The binder covers a patch where exposed strands meet neighbouring loops, a surface that is greasy in places and polar in others. It belongs to desulfoferrodoxin from the Terrabacteria group. Every structure and outcome described here is the output of a prediction model; none has been measured.

Target sequence: MSVAELLTGDVRENANRAGNMMRSKFYVCPICGNVVHAMGEGSFSCCGVQLMPQEAEDADEDDAHRVRVERIENDWYLTLDHPMTKQHYLSFAAYVTSDTVSLKKLYPEQSPEVRFPMRGSGLLYVFCKQHGLFRLKTPRIQRTR

Starting binder sequence: SKRNLRWPGPGPPSKREIEIVEKLVELGIRLIREGKSEKEIKRILYERAKILFGNMDNKVFLRYLAQQVLDIAEEILANQ

A model of the two together, with the target as the first chain:
């Protein structure tokens, strides 16, 4: 193998340049629970493990991970009927718009709830330590008639 | 090349857990030799691991384990 081959080995450019924040990915360490948010595809390690991007499932199609979203003043208020024990809990929630991300860590034994200041329409995420990542869209704001 | 096993669970794996991984690696090798796609191999390894761990309901662990098993099986075959 030549020096040129060694220098260029497995290097390939990811297709990240054409995306916006709605292509966000979350990489979660299965050992320590560390989270890497990326604006697109990348390669990351934690605790000696090559991290996998978490594929989001539709929260509206899973009763155990259904997220209730209310607008309270200028915040999205998220609640779930979900365990928050040391063995089975939601460990973070996120709110992604076209140009922002908000990430909040959740802890065992707290209430399964989170608030995000509204920054426009976007995607809301919750991550279950056992069942993975779930996603839903922010609600449309309806005018009371 | 030689790769360390990366156990995706908390703490070091038990003897029973190692035995399960050995069975899964043997299965992975067979599936690779049968020419199955990487996606199908991971699906089969995921479902077998779930059963062998007593119908485990930890999808995050199982997804990581299936990938680790596939990587180990590929490394074993590459070193033959």
């Amino acid at each position: 193998m030549s020096v040129a081959e060694l220098l260029t080995g497995d290097v390939r450019e990811n297709a990240n340049r054409a995306g916006n924040m709605m292509r966000s990915k979350f990489y979660v360490c299965p050992i320590c629970g560390n989270v890497v948010h990326a604006m697109g595809e990348g390669s990351f390690s934690c605790c000696g493990v090559q991290l996998m991007p978490q594929e989001a499932e539709d929260a509206d199609e899973d009763d155990a991970h259904r997220v209730r979203v209310e607008r309270i003043e200028n915040d999205w208020y998220l609640t779930l009927d979900h365990p928050m024990t040391k063995q089975h809990y939601l460990s973070f929630a996120a709110y992604v718009t076209s140009d922002t991300v908000s990430l909040k860590k959740l802890y065992p034994e707290q209430s399964p709830e989170v608030r995000f200041p509204m920054r426009g329409s976007g995607l809301l995420y919750v991550f279950c330590k056992q069942h993975g990542l779930f996603r839903l869209k922010t609600p449309r704001i309806q005018r009371t008639r | 090349s030689k790769r360390n096993l990366r156990w995706p669970g908390p703490g070091p794996p038990s003897k029973r857990e190692i035995e399960i991984v050995e069975k899964l690696v043997e299965l992975g090798i067979r599936l690779i030799r049968e020419g199955k796609s990487e996606k199908e191999i991971k699906r089969i390894l995921y479902e077998r691991a779930k059963i062998l761990f007593g119908n485990m309901d930890n999808k995050v662990f199982l997804r990581y384990l299936a990938q680790q098993v596939l990587d180990i099986a590929e490394e074993i075959l590459a070193n033959q």

On the target, P30, V49, L51 and M52 offer nonpolar contact, while G48, Q130 and H131 offer hydrogen-bonding partners. The starting binder meets them with an N-terminal loop (R6, P8), a second loop (D57, N58) and its third helix (K59, V60, Y64, Q67). Each variant below is compared with the parent sequence, meaning the best design so far.

### Variant 1: Y64→K

Y64→K: probably a far worse binder, by prediction. Y64 sits on helix 3 of the binder, where its side chain hydrogen-bonds to the backbone of target V28 and M52 and lies against P30, V49, L51 and M52. The model finds no dependable placement for the lysine variant, so there are no new contacts to read. A likely reason is that lysine's charged, flexible chain is a poor replacement for an aromatic ring among nonpolar neighbours. The parent sequence is unchanged.

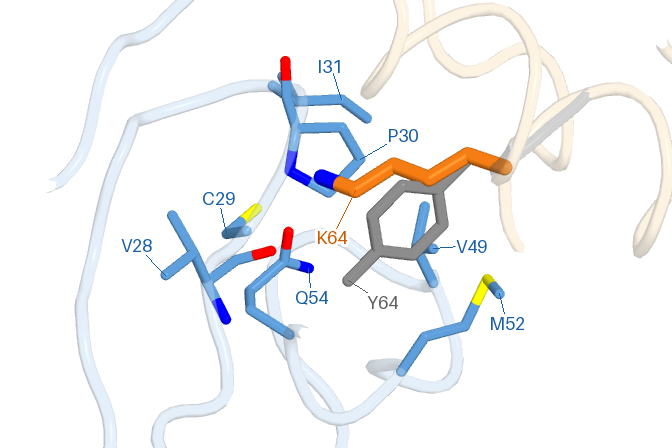
Y64→K laid onto the parent pose, near target V28, P30, V49 and M52; the old side chain is gray, the new one orange and the target's residues blue. The close-ups each come from a single predicted structure, whose polar contacts are dashed; the text goes by what most predictions agree on, which may be fewer bonds.

### Variant 2: E74→K

In the E74→K variant, predicted recognition of the target is essentially intact. E74 lies further along helix 3 and has no steady contact with the target, and neither does the lysine that replaces it. R6 of the binder no longer packs against target G48, though its hydrogen bond remains. Reversing a charge probably matters little here because the side chain is not at the interface. The swap is not carried forward.

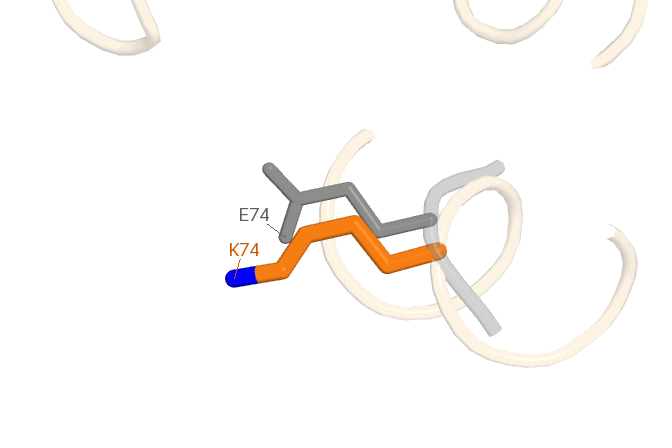
The E74→K swap, with no target residue close enough to be drawn.

### Variant 3: R6→A + D57→H + R63→K

Modelled together: R6→A + D57→H + R63→K. Verdict: a large predicted loss. In the parent sequence, R6 hydrogen-bonds through its side chain to the backbone of G48, D57 hydrogen-bonds to H131 through both backbone and side chain, and R63 forms a salt bridge with target E57. The variant has no reliable modelled pose. Alanine is too small and nonpolar to replace arginine's hydrogen bond, which may contribute, but the three swaps cannot be separated here. The parent sequence stays.

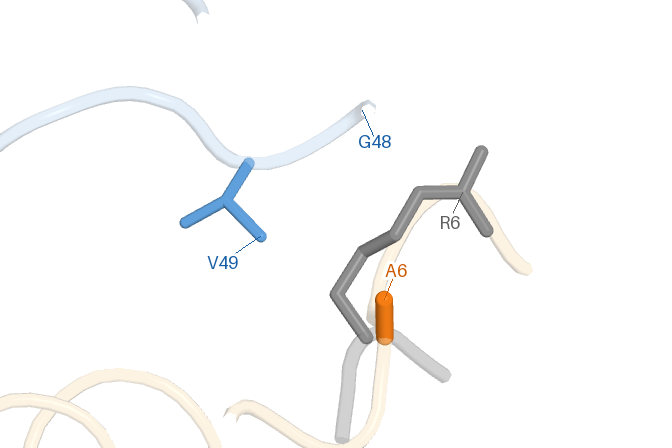
The R6→A swap beside target G48 and V49.

### Variant 4: P8→S + D57→N + V60→A

P8→S + D57→N + V60→A: probably a far worse binder, according to the model. P8 rests on target P30, D57 bonds with H131, and V60 on helix 3 packs against F127 while its backbone pairs with that of Q130. Once again the variant's pose is too uncertain to interpret. Serine and alanine offer less nonpolar surface than proline and valine, a plausible part of the loss, though no single swap can be blamed. None is kept.

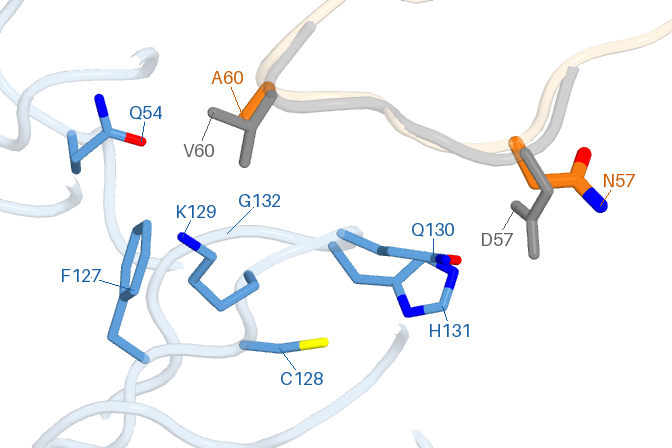
V60→A and D57→N laid onto the parent pose, near target F127, Q130 and H131.

### Variant 5: R63→K

In the R63→K variant, recognition of the target is predicted to be about as good as before. R63, on helix 3, forms a salt bridge with target E57. Lysine keeps the positive charge but loses that bridge, making only slight contact with M52. The E57 bridge therefore seems to add little to predicted binding from this position. The parent sequence keeps R63.

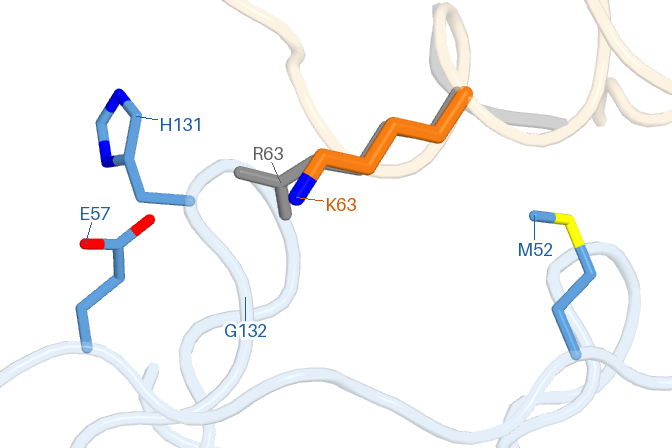
The R63→K swap near target M52, E57, H131 and G132.

### Variant 6: R6→Y

Modelled alone: R6→Y. Verdict: a predicted loss. The arginine's hydrogen bond to the backbone of G48 disappears, and the tyrosine packs against V49 instead. Two other contacts go with it: binder P8 against P30, and binder Y64 against L51. The new aromatic contact apparently does not make up for the lost polar one and the loosened neighbours. R6 remains in the parent sequence.

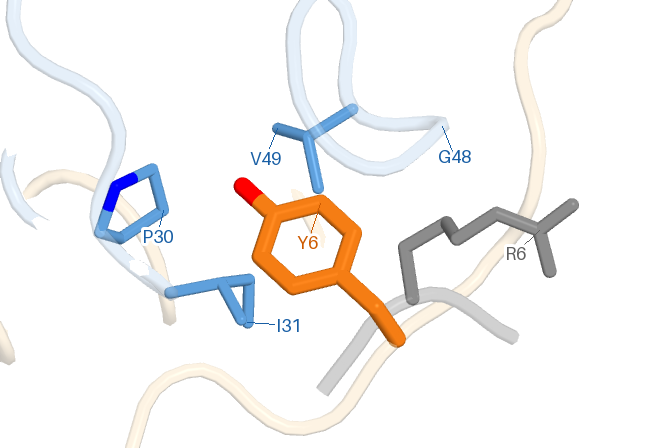
The R6→Y swap beside target P30, I31, G48 and V49.

### Variant 7: R6→T + V60→Y + Y64→V

R6→T + V60→Y + Y64→V: probably a far worse binder, by prediction. These swaps touch the N-terminal loop and two contact positions on helix 3. The model offers no trustworthy pose. Valine has neither the ring nor the hydroxyl of Y64, so it cannot reproduce that residue's hydrogen bonds to V28 and M52. This may account for some of the loss, but the shares of the other two swaps are unknown. The parent sequence stands.

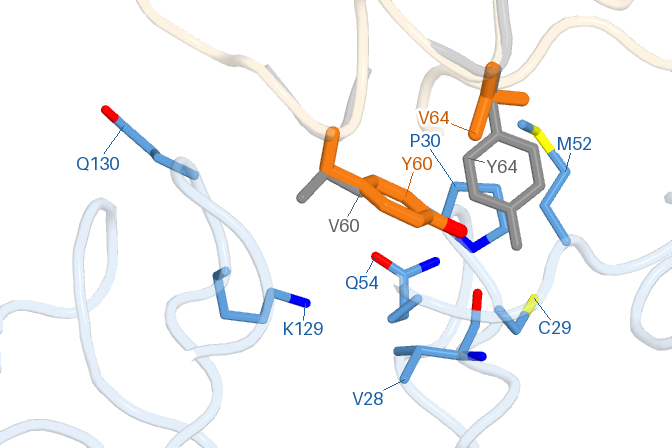
Y64→V and V60→Y laid onto the parent pose, near target V28, P30, M52 and Q130.

### Variant 8: G9→S

In the G9→S variant, predicted recognition of the target is better. Position 9 is in the N-terminal loop, where glycine only grazes target I31. Serine makes similarly light contact with P30 and I31, while the neighbouring binder residue P10 now packs against I31. The gain may come through that neighbour, since serine itself adds little direct contact. The swap is carried forward, and S9 joins the parent sequence.

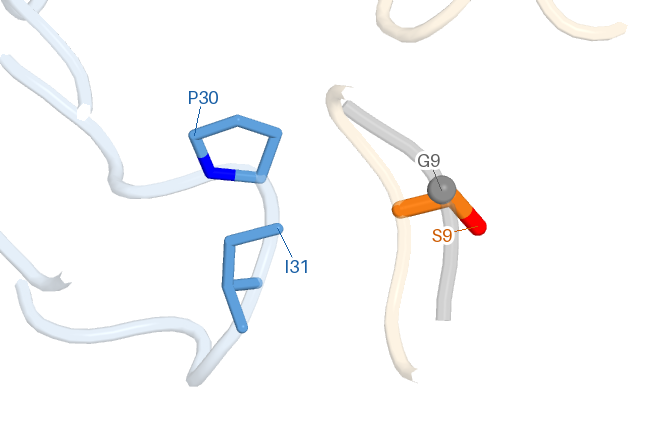
The G9→S swap beside target P30 and I31.

### Variant 9: K59→E

Modelled on the new parent: K59→E. Verdict: a predicted loss. K59 begins the contact face of helix 3. It forms a salt bridge with target E57, packs against H131 and pairs backbone to backbone with Q130. Glutamate keeps the last two contacts but places a negative charge near the negative E57. V60 also loses its packing on F127, and R63 its bridge to E57. Repulsion between like charges is the likely cause. K59 stays.

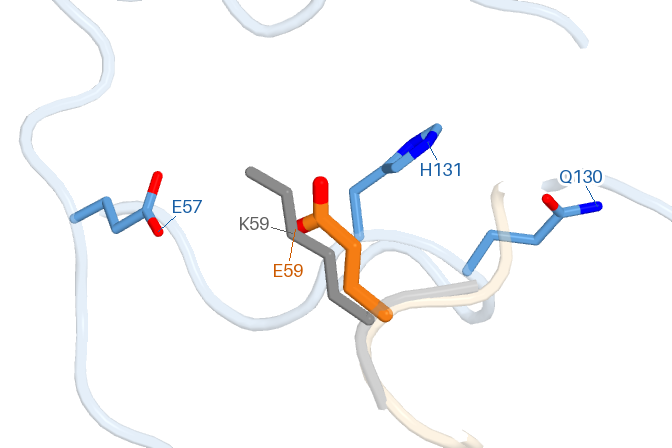
The K59→E swap near target E57, Q130 and H131.

### Variant 10: F53→M + K59→R + Q68→M

F53→M + K59→R + Q68→M: probably a better binder, in the model's estimate. R59 keeps its packing on H131 and its backbone bond with Q130, but not the bridge to E57. Neither methionine has a steady target contact. Elsewhere, binder N4 gains a side-chain hydrogen bond to the backbone of Q50, and R6 packs against I31. The contacts don't show which swap brings the gain. All three are carried forward together.

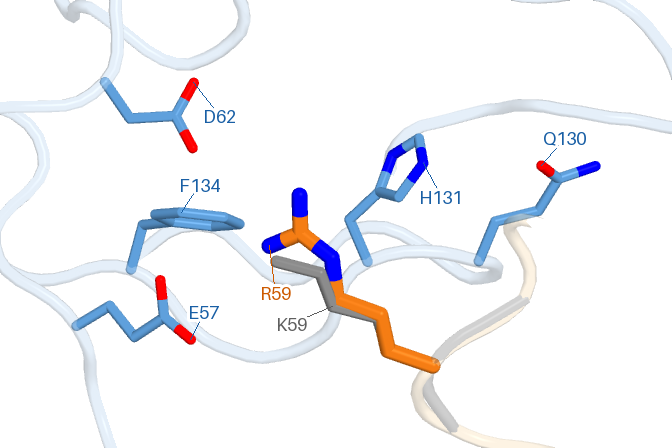
The K59→R swap near target E57, D62, Q130 and H131.

### Variant 11: Y64→M

In the Y64→M variant, recognition of the target is predicted to be far poorer. Methionine still packs against P30 and M52, but the contacts with V49 and L51 go, as do the hydrogen bonds to the backbone of V28 and M52. R6 also leaves I31. A new salt bridge between binder R59 and target D62 does not rescue the variant. Methionine is nonpolar but has no hydroxyl, which probably explains much of the fall. Y64 stays in the parent sequence.

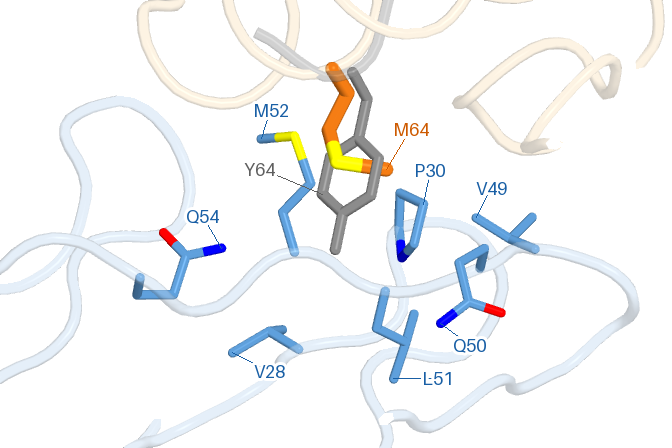
The Y64→M swap among target V28, P30, V49, L51 and M52.

### Variant 12: K2→L + P8→Y + Y64→F

Modelled together: K2→L + P8→Y + Y64→F. Verdict: a large predicted loss. Phenylalanine keeps the ring and its packing on P30 and V49, but loses L51, M52 and both hydrogen bonds. Y8 makes only light contact with P30 and I31, and L2 has no steady contact. N4 lets go of Q50, and R6 loses its hydrogen bond to the backbone of C47. The missing hydroxyl of Y64 probably matters, though the other swaps may share the blame. None is kept.

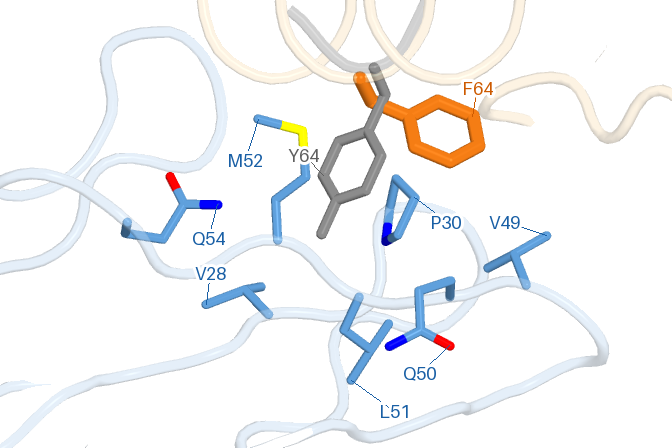
The Y64→F swap among target V28, P30, V49, L51 and M52.

### Variant 13: N58→V

N58→V: probably a worse binder, by prediction. N58 is in the loop just before helix 3 and packs against target Q130. Valine packs against the same residue, so the listed contacts do not account for the loss. One possibility is that a nonpolar side chain suits the polar Q130 less well than asparagine does. N58 remains.

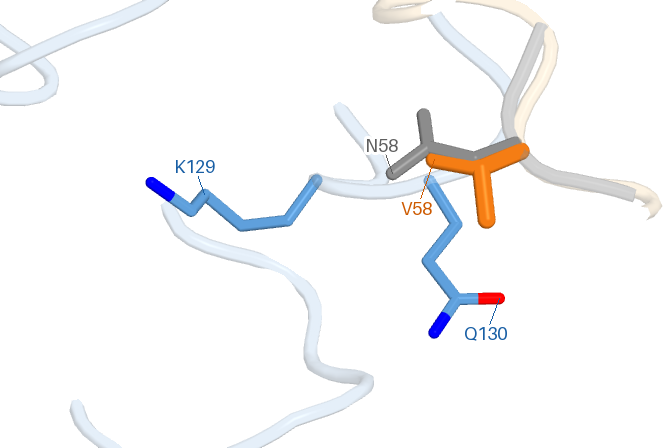
The N58→V swap beside target K129 and Q130.

### Variant 14: R6→L

In the R6→L variant, predicted recognition of the target is far poorer. In the current parent, R6 packs against I31 and V49 and hydrogen-bonds to the backbone of C47. Leucine keeps only V49. N4 loses its contacts with Q50 and P8 its packing on P30, while R59 gains a salt bridge with D62. Leucine cannot hydrogen-bond through its side chain, a likely part of the cost. The parent sequence keeps R6.

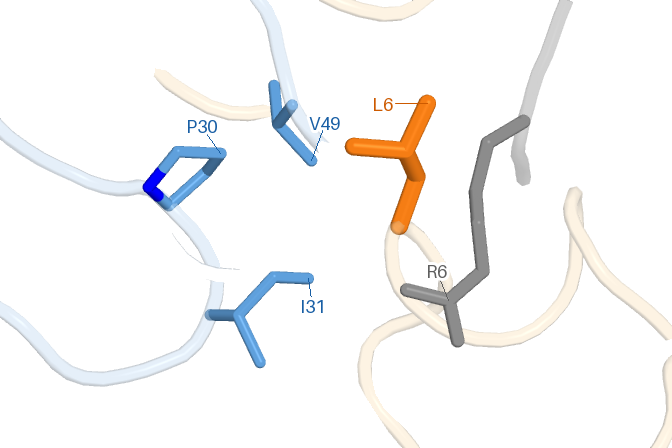
The R6→L swap near target P30, I31 and V49, with the old binder laid onto the new pose.

### Variant 15: W7→Y + E19→L + R43→K

Modelled together: W7→Y + E19→L + R43→K. Verdict: neutral, by prediction. W7 only grazes target I31, and tyrosine does the same. Positions 19 and 43, on helices 1 and 2, have no steady target contact before or after. P10 no longer packs on I31, yet the prediction hardly moves. These side chains probably matter little because they contribute so little to the interface. The parent sequence is unchanged.

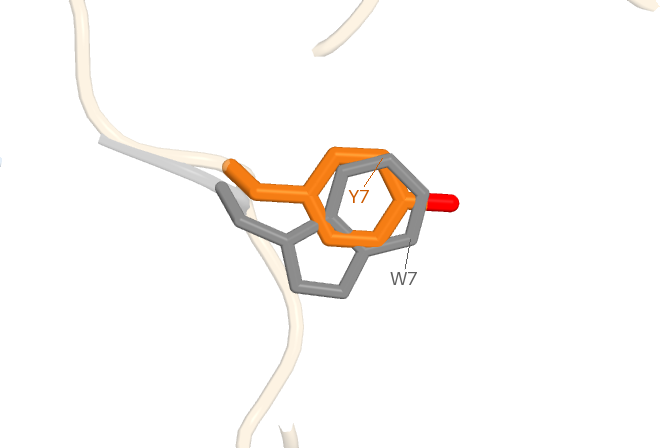
The W7→Y swap, with no target residue close enough to be drawn.

### Variant 16: K2→S + N4→Y + N58→V

K2→S + N4→Y + N58→V: probably a far worse binder, the model suggests. N4 packs against V49 and Q50 and hydrogen-bonds to the backbone of Q50; its tyrosine replacement has no steady contact. S2 loses K2's light touch on Q50, while V58 still packs on Q130. R6 also leaves I31, and Q67 leaves M52. N58→V alone gives a smaller predicted loss, so the other swaps probably add to it, perhaps through N4's lost contacts. None is carried forward.

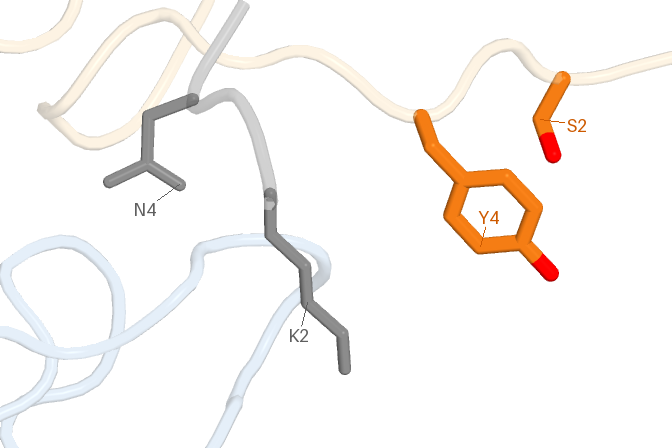
N4→Y and K2→S, with the old binder laid onto the new pose and no target residue close enough to be drawn.

### The final design

The best design is the parent sequence that emerges from variant 10. It carries G9→S, F53→M, K59→R and Q68→M, and is predicted to be a far better binder than the starting sequence.

Final binder sequence: SKRNLRWPSPGPPSKREIEIVEKLVELGIRLIREGKSEKEIKRILYERAKILMGNMDNRVFLRYLAQMVLDIAEEILANQ

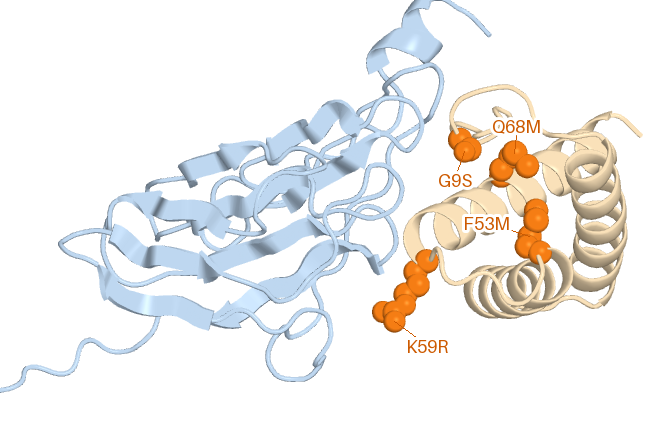
The whole final complex, with the target pale blue, the binder pale orange and the side chains that differ from the start shown as orange spheres.

### What this target wants from a binder

The predictions most clearly favor tyrosine at position 64, where a ring meets P30, V49, L51 and M52 and a polar group reaches the backbone of V28 and M52. Lysine and methionine each fail there alone; valine and phenylalanine fail only in company, so their own costs are less certain.

Position 6 favors arginine, which combines reach with hydrogen bonding near C47 and G48. Tyrosine and leucine both lose ground there, even though each still packs on V49. Nearby, a serine at position 9 is favored over glycine.

At position 59, a positive side chain suits the acidic surroundings of E57 and D62, and glutamate is best avoided. Arginine does well there, but only as part of a group of swaps. Position 58 favors polar asparagine over valine beside Q130.

N4, P8, D57 and V60 also make contacts worth keeping, but their replacements were tried only in combinations, so their individual importance remains open. Away from the interface, as at position 74, the predictions tolerate change more readily.